Designing a nanobody against a flavodoxin-like protein

The target was a flavodoxin-like domain-containing protein from Halanaerobiales.

Target sequence: MQKILIIHSEEGNIEEIARGIAEGARKNGHQVDILSTRDRGRVVSFFPYDLILVGSPTRGIFKGKIGKDLPPYLRECKRTAGKTAMAFVTPRFFATTTALKKVMAELEKLGCFVKNFASLKNRGEAVRFGEKL

Starting nanobody, numbered sequentially along the chain: QVQLQESGGGLVQAGGSLRLSCAASGQTSSISQMGWFRQAPGKEREFVALINRSGSRTYYADSVQGRFTISRDNAETTVYLQMNSLKPEDTAVYYCAAVVIKEGRELTPTEYWGQGTQVTVSS

All the structures and binding effects described here came from computer prediction, not laboratory measurement.

1. We begin in CDR2 with R57D, which reversed the charge of an arginine that only grazed target K109. Under R57D, predicted binding to the target was far worse. The mutant could not be placed reliably on the target, so there were no new contacts to read. Such a faint original contact did not explain so large a drop. The starting design remained the baseline.

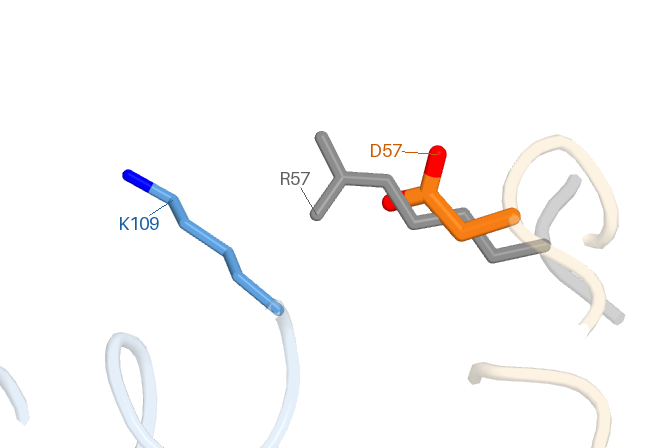
R57D beside target K109, with the old side chain in gray, the new one in orange and the target in blue. Here and below, any dashes link polar atoms that lie close in one sampled model; the discussion ignores those that don't recur across predictions.

2. I101E put an acid in CDR3, where isoleucine had rested against target M104 and F117. The expected effect on affinity was strongly detrimental. The glutamate found no lasting partner, and binder E103 stopped packing against target K101. Methionine and phenylalanine offer a nonpolar surface, which probably gave a charged group little in return for shedding its water. I101 stayed.

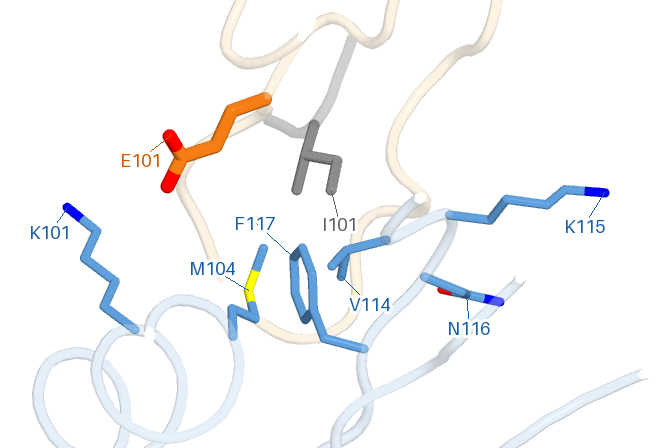
I101E among target K101, M104 and V114 through F117.

3. The next mutant paired I101L with E103G in CDR3. The isoleucine had touched target M104 and F117, while the glutamate had lain against target K101 and formed a salt bridge with it. Here's what the pair did to this binder: it lowered predicted affinity sharply. No trustworthy binding arrangement emerged. Glycine could not supply the salt bridge and may have loosened the loop, but leucine's different shape could also have mattered. Neither substitution was kept.

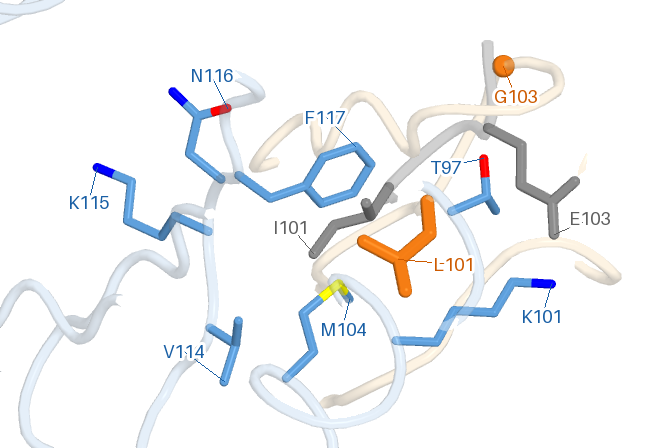
I101L and E103G laid onto the earlier design's pose, near target T97, K101, M104 and F117.

4. Further along CDR3, P109R replaced a proline that had leaned on target N116. This substitution seemed to enhance modelled affinity greatly. The arginine hydrogen-bonded to the backbone of target V114 and K115 and lay against K115 and F117. Binder E103 also shifted its packing from target K101 to T97. Proline has no hydrogen-bond donor, whereas arginine has several, along with a long stem for packing. Those gains apparently outweighed having its positive charge near target K115. P109R joined the baseline.

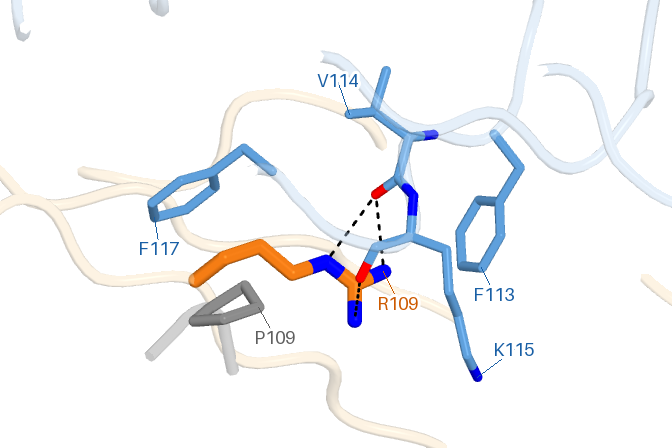
P109R with target F113, V114, K115 and F117, the old binder laid onto the new pose.

5. R57S in CDR2 came with E103P in CDR3. The arginine had brushed target K109, and the glutamate had packed against target T97 while pairing with the charge of K101. Once both were introduced, the computed interaction weakened greatly. The serine held no stable contact and the proline only skimmed target K101, although binder N52 gained a hydrogen bond to the backbone of target E108. Losing the salt bridge and constraining the loop were plausible causes, but the serine's share could not be separated. Both were dropped.

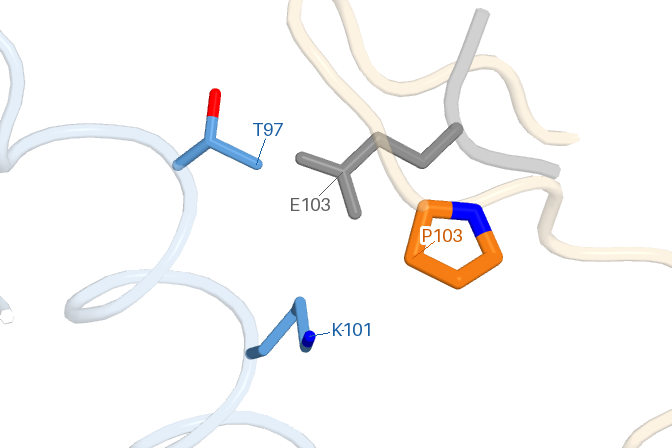
E103P next to target T97 and K101.

6. Next came L50P in CDR2 and E111S in CDR3. The leucine had pressed against target F113, and the glutamate had made a salt bridge with target K115. Against the baseline, this mutant lost heavily on predicted affinity, and its position on the target was too uncertain to interpret. Proline may have distorted the strand bearing it, while serine lacked the charge to pair with lysine. Either could have been costly, and neither was carried forward.

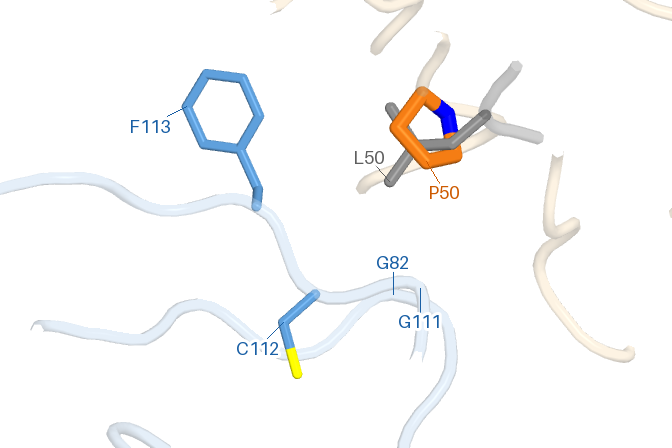
L50P with target G82, G111, C112 and F113.

7. N52L changed a CDR2 asparagine with no regular target partner, and V99S changed a CDR3 valine that had sat against target F113. Under these two substitutions, predicted binding was better. The leucine packed against target E108, and the serine kept the F113 contact while adding a hydrogen bond to the backbone of target V114. Elsewhere, binder Q33 and A97 picked up packing against F113, and binder E44 came near the similarly charged target D50. Binder I101 eased away from target M104, and binder R109 lost its packing and hydrogen bond with target K115. The new contacts likely outweighed the losses, though neither substitution could be credited alone. Both entered the baseline alongside P109R.

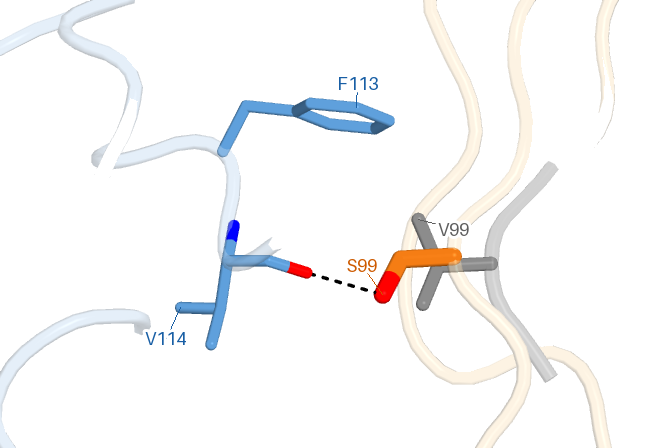
V99S beside target F113 and V114.

8. E106G and T108R together made CDR3 more positive. The glutamate had held no consistent target contact, and the threonine had just reached target F117. The expected effect on affinity was essentially none. The glycine likewise had no partner, and the arginine touched F117 just as lightly, suggesting that both positions lay at the margin of the interface. The baseline stood.

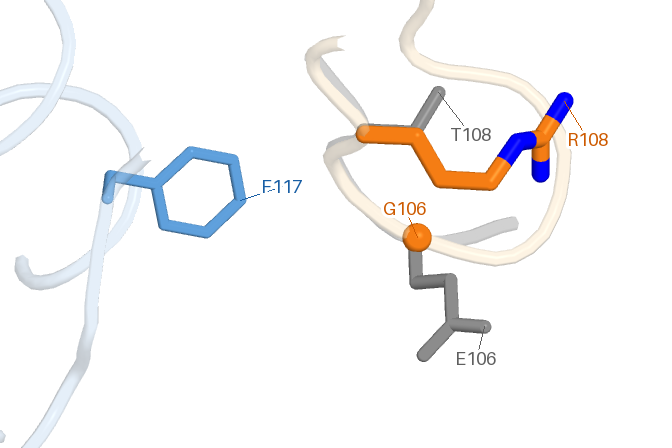
T108R and E106G with target F117.

9. T108R was then tried alone, again replacing the threonine that skimmed target F117. Here's what it did: it kept predicted affinity about the same. The arginine made only that glancing contact, so its extra length and charge apparently found no use. This also made it unlikely that two large effects had cancelled in the previous mutant. T108 was retained.

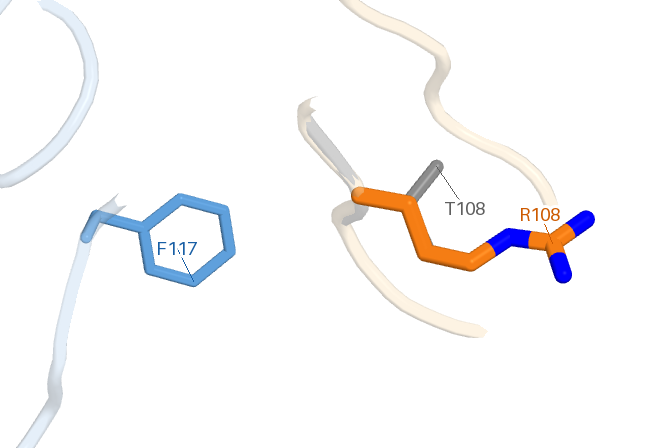
T108R near target F117.

10. Still in CDR3, E103T was combined with L107N. The glutamate had touched target T97 and formed the salt bridge to K101, while the leucine had nestled among target T97, L100, K101 and F117. The pair seemed to diminish modelled affinity severely. The threonine packed against T97 and K101 without a salt bridge, and the asparagine made no durable contact. Binder I101 regained target M104, but binder R109 lost its packing there, its salt bridge to target E108 and its hydrogen bond to the target V114 backbone. Removing a nonpolar anchor and a charge pair together probably unsettled the loop. The mutant was set aside.

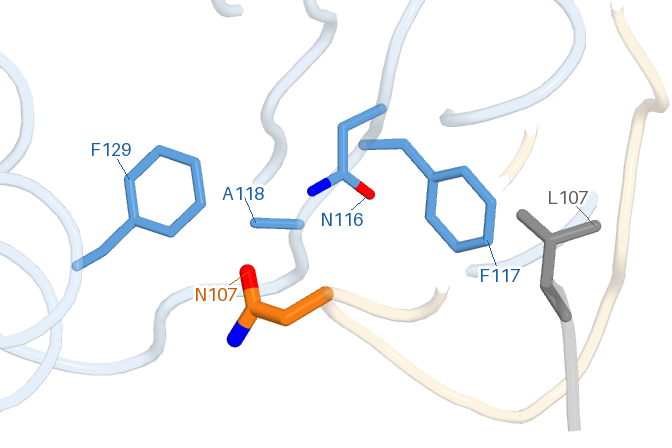
L107N with target N116, F117, A118 and F129, the old binder laid onto the new pose.

11. Q33V in CDR1 arrived with E111R in CDR3. The glutamine had packed against target E108 and F113 and hydrogen-bonded to the backbone of C112 and V114. The glutamate had touched target F113 and K115, forming a salt bridge with the latter. Once these substitutions were introduced, the predicted interaction weakened drastically, leaving no dependable picture of the complex. Valine's side chain cannot hydrogen-bond, and arginine would face a like charge, so either might have been responsible. The baseline kept Q33 and E111.

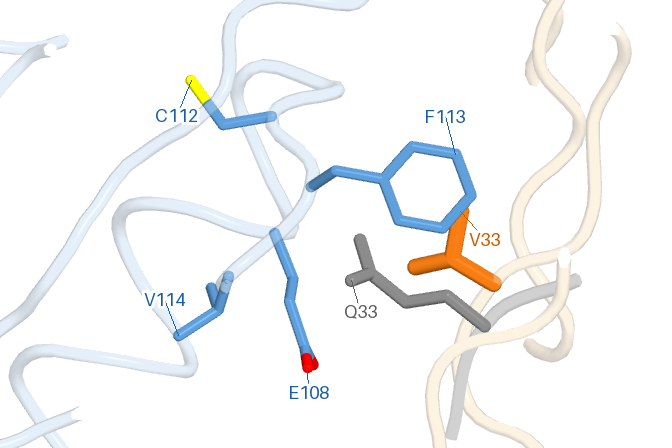
Q33V among target E108, C112, F113 and V114.

12. R57D returned, now on a binder carrying N52L, V99S and P109R. The CDR2 arginine still had only a light touch on target K109. Against this baseline, the mutant roughly tied on computed affinity, with the aspartate making no persistent contact. Recall that the same substitution had been very damaging to the starting design's prediction. Perhaps the contacts gained since then had made the interface more tolerant. With no clear benefit, it was not adopted.

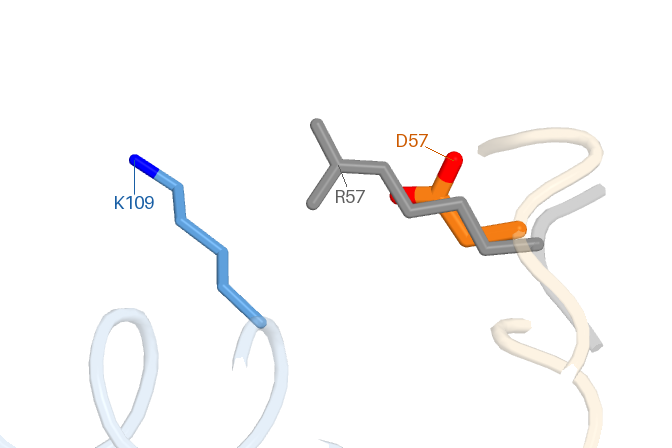
R57D alongside target K109.

13. S32Y enlarged a CDR1 serine that had hydrogen-bonded to target E108, and T110S trimmed a CDR3 threonine that had grazed target K115. Under this pair, predicted binding was far worse. The tyrosine reached target V114 and hydrogen-bonded to the backbone of M104, while the new serine had no settled contact. Packing was lost between binder Q33 and target E108, binder L50 and target F113, and binder Y59 and target K109. The bulky ring may have shifted the interface, although T110S could not be ruled out. Both were discarded.

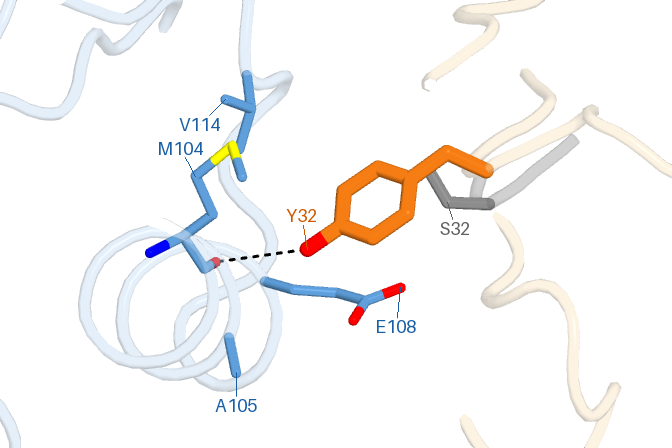
S32Y with target M104, A105, E108 and V114.

14. I101V and R109L both lay in CDR3. By now the isoleucine only brushed target K101 and M104. The arginine had packed against target M104, V114 and F117, with a salt bridge to E108 and a hydrogen bond to the V114 backbone. The expected effect on affinity was detrimental. The valine scarcely reached M104, and the leucine lay along target V114 through F117 without either polar bond. Packing alone probably could not replace the arginine's chemistry, though the smaller valine may have contributed. The baseline was unchanged.

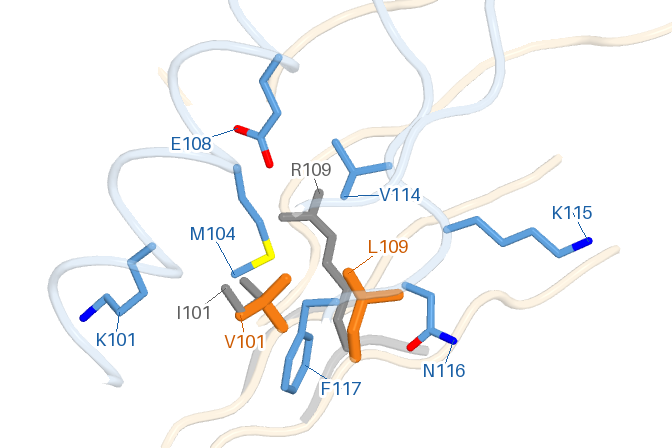
R109L and I101V near target K101, M104, E108 and V114 through F117.

15. M34V shortened a CDR1 methionine that had no sustained contact with the target. Here's what it did to this binder: it left predicted affinity roughly unchanged. The valine had no target partner either, and binder L50 lost its packing against target F113 at no evident cost. This position usually points into the nanobody's core, which may explain the indifference. M34 was kept.

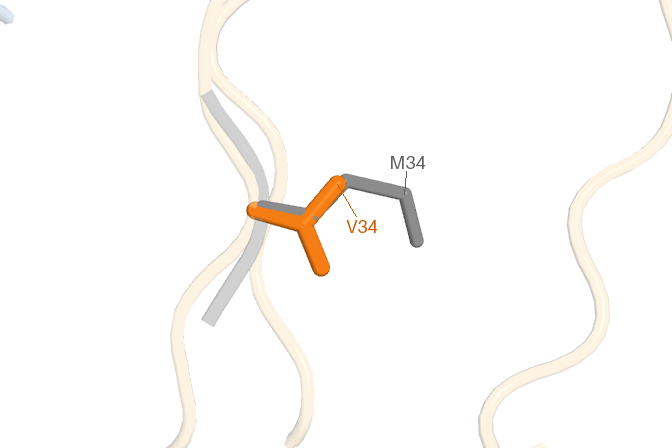
M34V, with no target residue close enough to be drawn.

The best design overall was mutant 7, which carried N52L, V99S and P109R. It was predicted to bind far better than the starting nanobody, and its interface was modelled with confidence.

Final sequence: QVQLQESGGGLVQAGGSLRLSCAASGQTSSISQMGWFRQAPGKEREFVALILRSGSRTYYADSVQGRFTISRDNAETTVYLQMNSLKPEDTAVYYCAASVIKEGRELTRTEYWGQGTQVTVSS

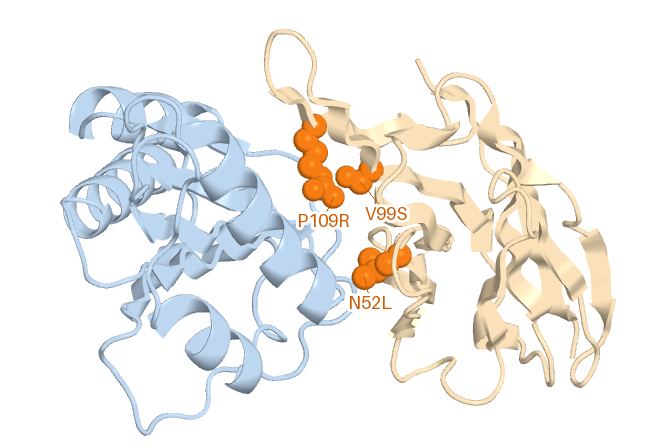
The whole final complex, with the target in pale blue, the binder in pale orange and the side chains changed by N52L, V99S and P109R as orange spheres.

So what did this target want from a binder? The predictions favored surrounding target F113 with binder Q33, F37, L50, A97 and S99, while offering hydrogen bonds to the neighboring target backbone from Q33, S99 and R109. Arginine at binder 109 was the only substitution to show a benefit by itself, while leucine at 52 and serine at 99 helped as a pair.

Around that center, the favored design kept a nonpolar L107 against target L100 and F117, and a small, polar S32 beside target E108. Its acidic E103 and E111 met target K101 and K115. Binder F47 and Y59 supplied aromatic packing and D62 paired with target R79, though these three were never varied.

The predictions argued against an acid at binder 101. With the caution that the evidence came from double mutants, they also disfavored bulk at 32, valine at 33, proline at 50, asparagine at 107, leucine at 109 and loss of either acid at 103 or 111. Binder positions 34, 106 and 108 tolerated what was tried, whereas 57 accepted aspartate only after the interface had improved elsewhere.